Target, 3-oxoacyl-ACP reductase from Archangium: MKVSELKVVVTGAAGGLGRHFCLSLCREGASVAAVDLNADGLTSLARDAEGLPGKLRTYSADVTRPEDTGEVVRRAQAELGPLNGLVNNAGIARDGRLLKVDERREEVLRMPREQWQKVLDVNLTGPFYMAREVAAAMVESKTRPGIIINISSISRHGIVGQANYSAAKAGVAVSSRVWAQELAPFGIRVVAIAPGFVRTGLIGVMSQEALEDVVSRVPMARLGEPEEIYAGLRFSIECDYFNGRCLDIDGGLGV

Starting binder, a 126-residue nanobody (VHH): QVQLVESGGGLVQAGGSLRLSCAVSGRTFSDYDMGWFRQAPGKEREFVAGISWDGDRTYVADSAKGRFTISRDNAKNSVYLQMDSLKPEDTALYYCAAFDMGFIPGLFFIDGSVYWGQGTQVTVSS

The predicted pose of the binder on its target:
Amino acid sequence: MKVSELKVVVTGAAGGLGRHFCLSLCREGASVAAVDLNADGLTSLARDAEGLPGKLRTYSADVTRPEDTGEVVRRAQAELGPLNGLVNNAGIARDGRLLKVDERREEVLRMPREQWQKVLDVNLTGPFYMAREVAAAMVESKTRPGIIINISSISRHGIVGQANYSAAKAGVAVSSRVWAQELAPFGIRVVAIAPGFVRTGLIGVMSQEALEDVVSRVPMARLGEPEEIYAGLRFSIECDYFNGRCLDIDGGLGV
Amino acid sequence: QVQLVESGGGLVQAGGSLRLSCAVSGRTFSDYDMGWFRQAPGKEREFVAGISWDGDRTYVADSAKGRFTISRDNAKNSVYLQMDSLKPEDTALYYCAAFDMGFIPGLFFIDGSVYWGQGTQVTVSS
């Protein structure tokens, strides 16, 4: 597929990697439906996309609500034409251990249900809702070829303090493999991308000690840049034989 | 939608102290990691201090280490920045921020949405 022919939904579009993906896709001529809960962030994104070759439309929506995901797909198709892509990038983290010992109170605190469930809702169930609605729309409109890209993480292999995040990110990687097989008859590819440590967001205020600790774990001895993850996104779009796999982009960080 | 309202800014002499407060409403406060940022005129917004959603982990930028302390009170839906030994270079507009994405101790990677307050001015005179 060519990026310039893409009509793609991107979730988590207001910041981080999602913002970078939206702008980079628009620079290459794609039509982008940018989805996030943060209305101010979406307004900022739309402003930055002005004058780029592609098109961008914004949709304030909660990916954990099936009504919202269905409505976004309908509106995006009305405004941009038949969709042929999805990037499931929305995600949150609520890191914590299964147990926390409070020695002063002689208590064993448990990870609360909500801390567990909120991460699964956004990072696992949300991608399911979006994939279902976009794939159904492509089948109904007979739009082919199509691509679904799920943003996983190096954490899918398990990181201490991230059982909820790791479970969700493992789930989207596995689901990509299943959906690739189910949706192949419709000309829809489904893949995952697993970033390692990437320089994103508004903060560049890493202490020298914290930076050295992080980079010491990465064989390439640096953070990834957002454009390096986007290179994997573009490869996934353009390589028509790439399907049902997870592309690790982590500087050789092994888990 | 989450709303953040900062207070406690003002004019103070060098060596003095201020305590900033940020009241959070509109969503469950304990859902968010919280941070303080500042922006001096003509400069980029910079990180000052961060605290995890449960208060267990804190991080303070090198420029403020030993002088600034971040804390939170989940019962009052508030986050605080205690600023001691203030210097003229601490003069800035101070913003409270809430993060959907987890704040990793010692790291400043924010991948996700950030909610900002309107800011409170801190001015440190020599």

The site takes in the target's loop residues A14 to G16, L37, N38 and G91 to D95, the helix residues K118 and Y165, and much of the stretch from F197 to V214. Numbering runs sequentially along each chain and follows no antibody scheme. Nothing here has been made or assayed: every structure and every effect on binding is computed. The calculation cannot place the starting binder on the target with confidence.

The first design makes the CDR3 edit F108Y, and predicted affinity is essentially unchanged. The edit adds a hydroxyl to an aromatic ring, but the pose is uncertain with either residue, so there are no dependable contacts to compare. The starting binder remains the best design so far.

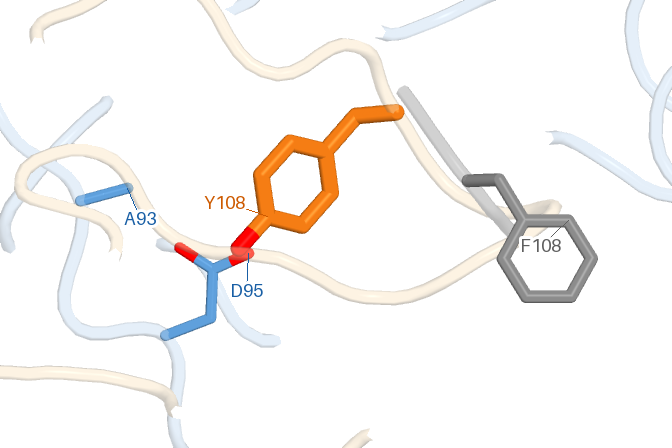
F108Y near target A93 and D95, with the old binder laid onto the new pose, the old side chain in gray, the new one in orange and target residues in blue. Dashes in these pictures mark polar contacts in a single prediction; the text goes by what most predictions agree on, which may be fewer bonds.

Y32E in CDR1 and G112R in CDR3 together give a predicted loss. One trades a ring for a negative charge, and the other puts a long, positive side chain where there was none. With no reliable pose before or after, the loss cannot be traced to either. Both are dropped.

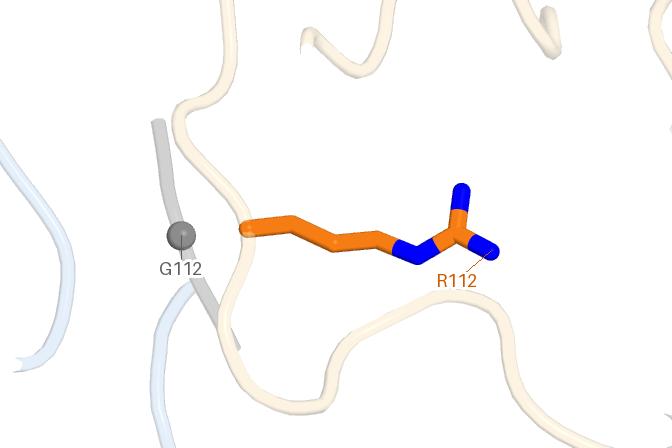
G112R, with the old binder laid onto the new pose and no target residue close enough to draw.

M101I and D111G, both in CDR3, are disfavored by the calculation as a pair. Isoleucine is more rigid than methionine, while glycine removes a charge and loosens the backbone. The binder's placement is still unresolved, so contacts offer no explanation, and neither edit is kept.

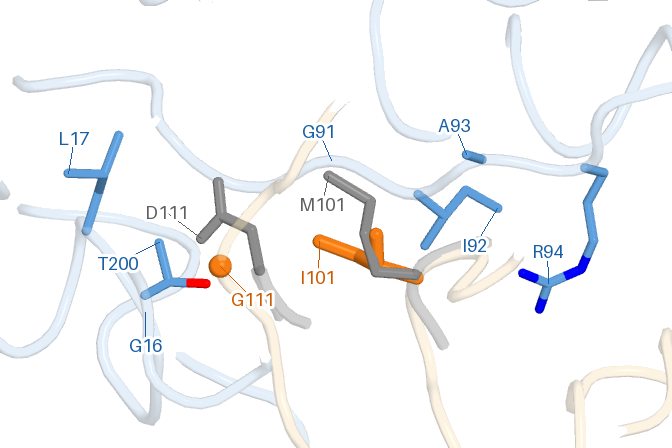
M101I and D111G with target G16, L17, G91 to R94 and T200.

With Y59R in CDR2, predicted affinity increases. The tyrosine version had no settled pose, whereas R59 hydrogen-bonds to the backbone of target V205, lies against target M206 and S207, and also hydrogen-bonds to S207. Arginine's long reach and hydrogen-bond donors plausibly give the binder an anchor on this loop. This becomes the best design so far.

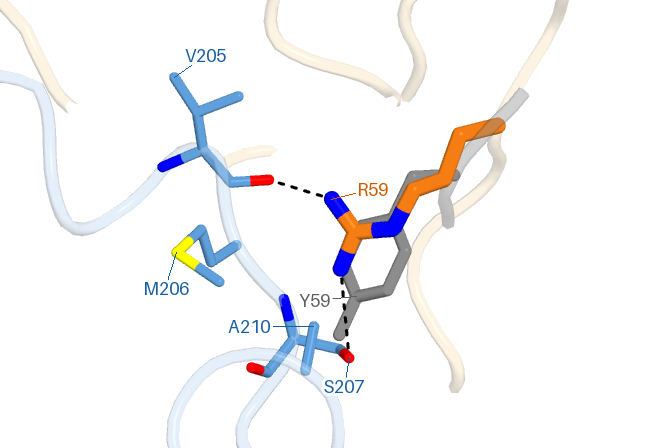
Y59R beside target V205, M206, S207 and A210.

On that background, the CDR3 edits F108Q and Y115I rank about level with the best design so far. Binder F108 had no consistent partner, and Q108 finds a hydrogen bond to target D95. I115 rests against target N38 as the tyrosine did. Either both edits matter little or their effects cancel, and they are not carried forward.

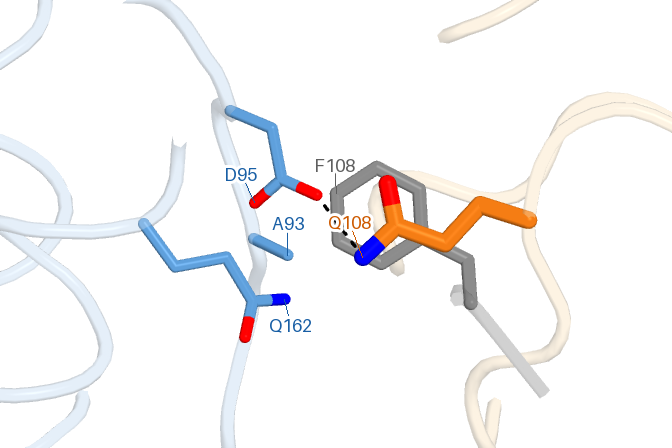
F108Q with target A93, D95 and Q162.

G102R in CDR3 brings a predicted gain. The glycine only grazed target A93, while the arginine packs against A93 and target Y165 and hydrogen-bonds to Y165. The pose shifts as well, bringing binder I104 against target F197 and binder L107 against target M206 and A210. The gain may come both from filling unused space and from this added nonpolar contact. R102 joins R59 in the best design so far.

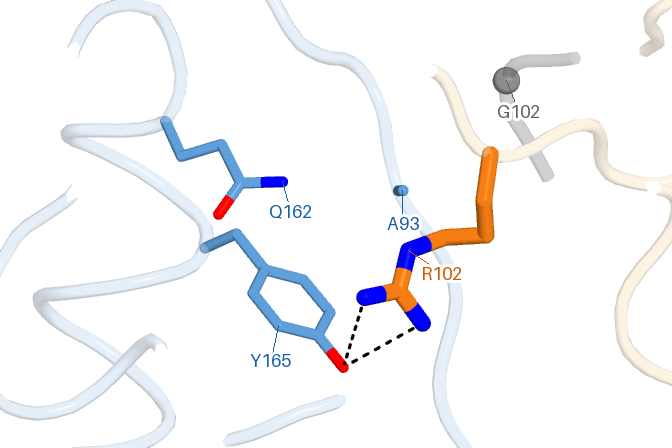
G102R among target A93, Q162 and Y165.

D31T in CDR1 ranks lower. Binder D31 makes a backbone hydrogen bond to target R94 and a salt bridge to target K118. Threonine preserves the backbone bond but has no charge to pair with the lysine, and the hydrogen bond from binder R102 to target Y165 also disappears. The missing charge pair is a likely cause, and D31 stays.

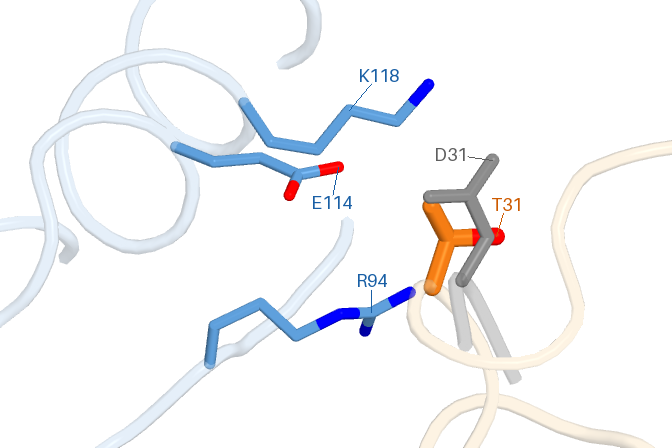
D31T with target R94, E114 and K118.

The CDR3 edit F103D makes no appreciable difference in silico. The phenylalanine only brushed target D95 and Q162, and the aspartate only brushes D95, which may be why so drastic a change in chemistry is tolerated. Binder R102 gains a salt bridge to target D95 with no net predicted benefit. F103 is retained.

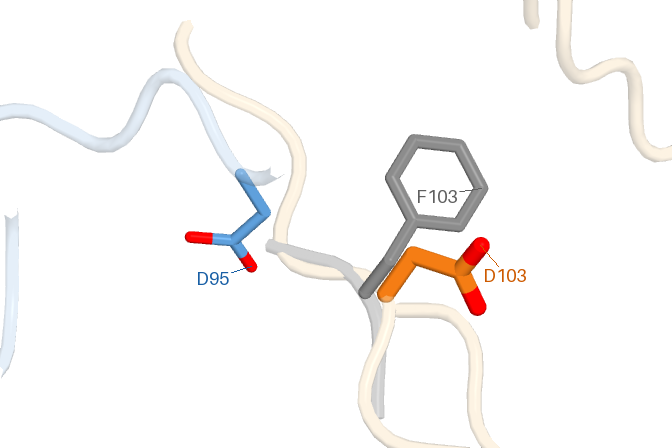
F103D near target D95.

The next design combines G112I and Y115F in CDR3, and predicted affinity decreases sharply. Binder G112 sat in light contact with target G15, G16 and L202, and binder Y115 lay against target N38. After the edits, the binder can no longer be placed reliably. A branched side chain may not fit so close to the target's glycine loop, though this pair cannot separate that from the loss of the tyrosine hydroxyl. Both are discarded.

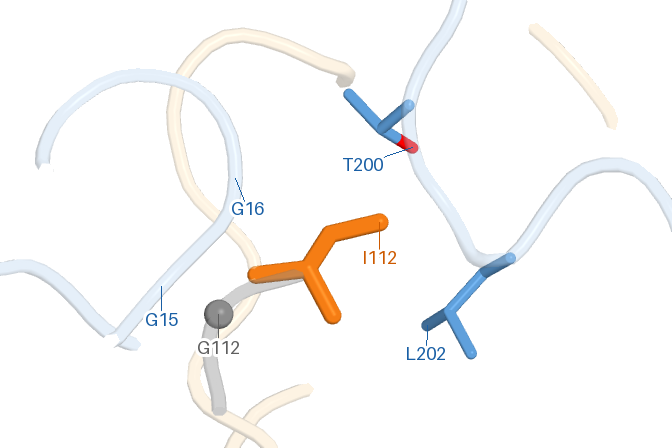
G112I with target G15, G16, T200 and L202.

S113D, also in CDR3, underperforms in silico. The serine packs against target A14 and N38 and hydrogen-bonds to N38. The aspartate instead lies against target G15 and bonds to the backbone of G15 and G16. The pose shifts, and binder V114 loses its backbone hydrogen bond to target N38. Binder Q1 gains a hydrogen bond to target D40, and binder R102 gains polar links to target D95 and Q162, but these apparently do not make up for the loosened hold on N38. The serine stays.

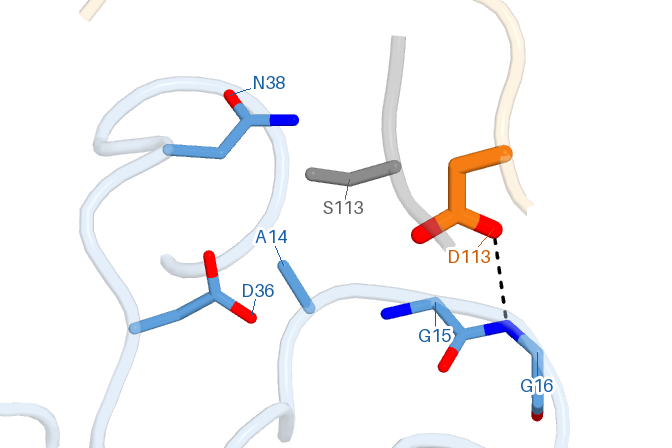
S113D with target A14, G15, G16, D36 and N38.

D31S in CDR1 is a predicted loss. Serine keeps the backbone bond to target R94 and still reaches target K118, but with a hydrogen bond in place of the salt bridge. A new backbone bond from binder F103 to target D95 and packing of binder W116 on target L202 do not rescue it. Since threonine also falls short, the negative charge seems to be what counts here, and D31 is kept.

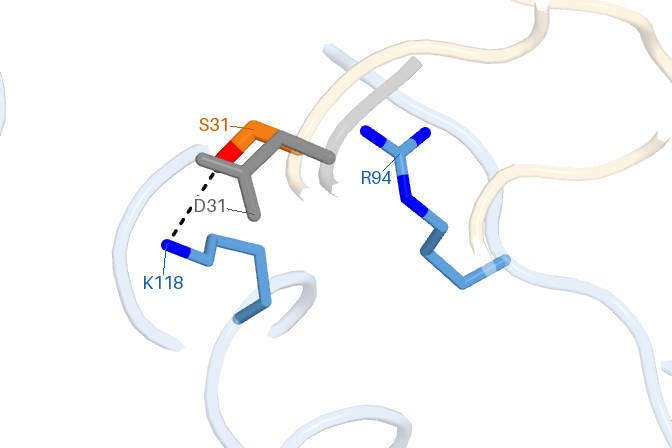
D31S with target R94 and K118.

The CDR3 pair L107I and Y115L ranks lower than the best design so far. Binder L107 packs against target M206, A210 and V214, while isoleucine, which branches closer to the backbone, keeps M206 and A210 but loses V214. L115 still meets target N38. The shorter reach along the target helix could explain the result, but so could the missing ring at binder position 115. Neither edit is adopted.

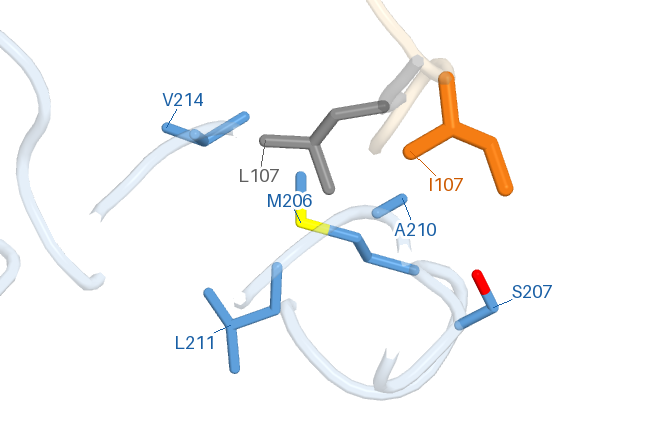
L107I with target M206, S207, A210, L211 and V214.

F108L and D111I in CDR3 produce a large predicted gain. Binder position 108 stays peripheral, going from slight contact with target V205 and M206 to slight contact with target L202, I203 and M206. Binder D111 had no stable partner, whereas I111 packs against target A93. Binder F109 now packs on target F197, and binder R102 exchanges its hydrogen bond to target Y165 for a salt bridge to target D95. Replacing an unpaired charge with a nonpolar side chain beside an alanine is a plausible source of the gain, although the two edits cannot be separated here. Both enter the best design so far.

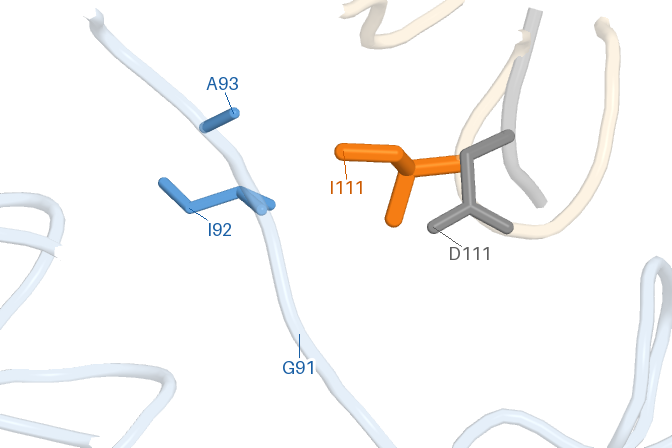
D111I with target G91, I92 and A93.

With I104L and F109N, again in CDR3, predicted affinity decreases. Binder position 104 is marginal either way, grazing target V214 as isoleucine and target Q162 and F197 as leucine. The larger change is at binder position 109, where a ring packed against target F197 and I203 gives way to an amide hydrogen-bonded to target T200. That looks like a poor trade on a hydrophobic patch, though the edit is not tried alone. Both are set aside.

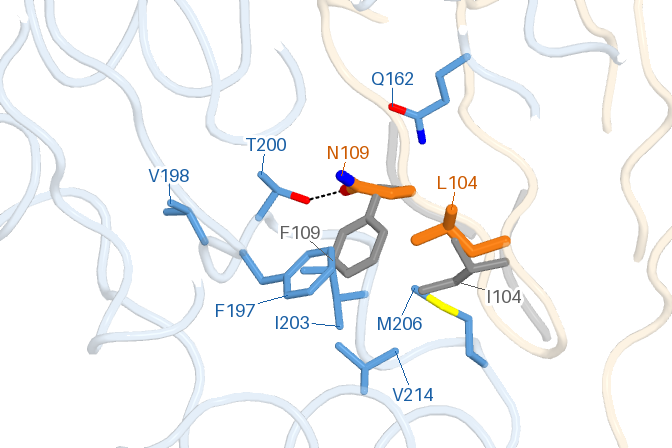
F109N and I104L with target Q162, F197, V198, T200, I203, M206 and V214.

I111G in CDR3 is strongly disfavored by the calculation. The isoleucine's packing on target A93 is lost, and the glycine only skims target T200. Binder M101 picks up target G91 and I92, and binder R102 picks up A93, but binder D100 loses its salt bridge to target R94 and binder F109 comes off target F197. This single edit shows that I111 matters in the model, probably by bracing the loop as well as through its own contact. It stays.

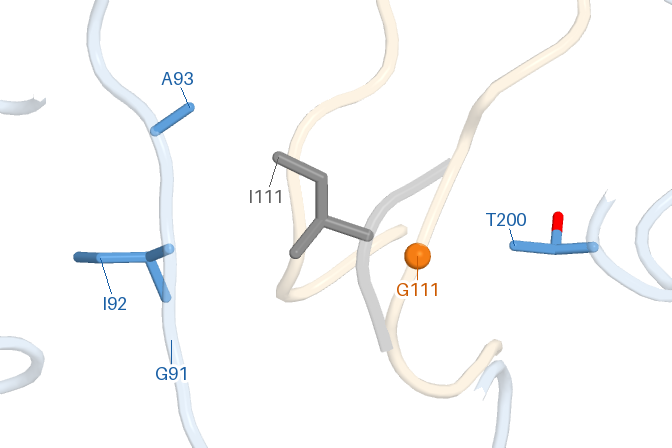
I111G with target G91, I92, A93 and T200.

G112V in CDR3 gives a large predicted loss. The glycine lightly touches target G15 and G16, and with valine the pose becomes uncertain. As the only edit, it suggests that binder position 112 has no room for a branched side chain or needs the backbone freedom of glycine. That fits the earlier losses in the designs carrying isoleucine and arginine here, and G112 is kept.

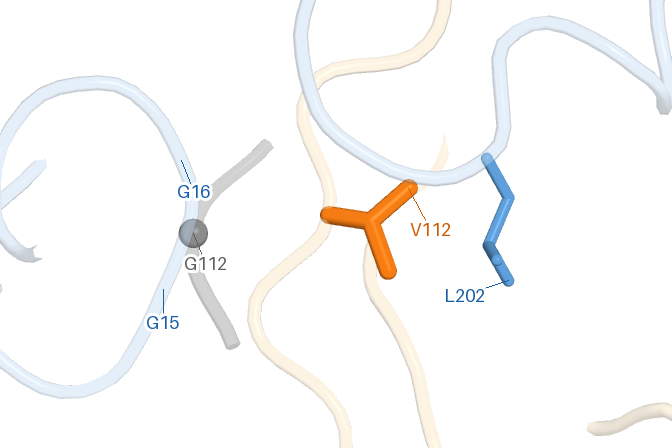
G112V with target G15, G16 and L202.

The best design overall carries Y59R, G102R, F108L and D111I. It far outperforms the starting binder in silico, and its predicted interface is moderately confident.

Final sequence: QVQLVESGGGLVQAGGSLRLSCAVSGRTFSDYDMGWFRQAPGKEREFVAGISWDGDRTRVADSAKGRFTISRDNAKNSVYLQMDSLKPEDTALYYCAAFDMRFIPGLLFIIGSVYWGQGTQVTVSS

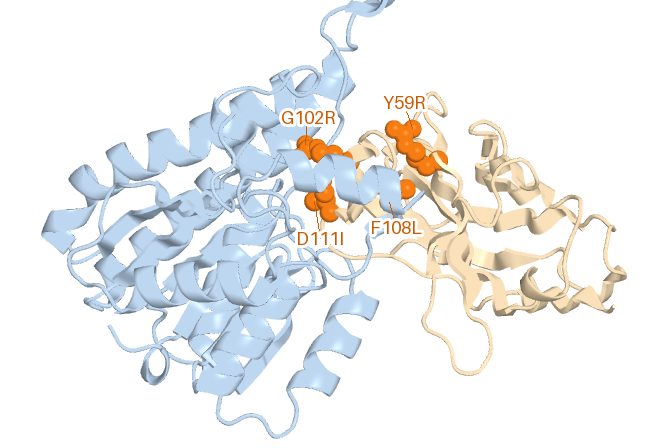
The whole final complex, with the target in pale blue, the binder in pale orange and the side chains that differ from the start as orange spheres.

Against this target, the predictions favor a CDR3 that covers the nonpolar surfaces. Isoleucine at binder position 111 packs on target A93, binder F109 on target F197 and I203, binder I110 on target L202, and binder L107 on target L211 and V214. Of these, I111 has the most direct support. L107 and F109 are changed only in pairs, and I110 is never varied.

The predictions also favor complementary charges: aspartate at binder position 31 for target K118, and arginine at binder position 102, which pairs with target D95 and lies against target Q162 and Y165. The final model adds salt bridges from binder D100 to target R94 and from binder D56 to target K100, along with binder W53 against target R94 and Q115, though none of these binder residues is edited. Arginine at binder position 59 is favored when introduced, but it is not among the final model's main contacts.

Near the target's glycine loop, the predictions favor small residues: glycine at binder position 112 and serine at 113, with S113, the V114 backbone and Y115 of the binder all engaging target N38. Binder positions 103 and 108 appear more tolerant. What the calculation advises against is added bulk at binder position 112, aspartate at 113, a neutral residue at 31, glycine at 111, and probably any trade of hydrophobic packing at 109 for a hydrogen bond.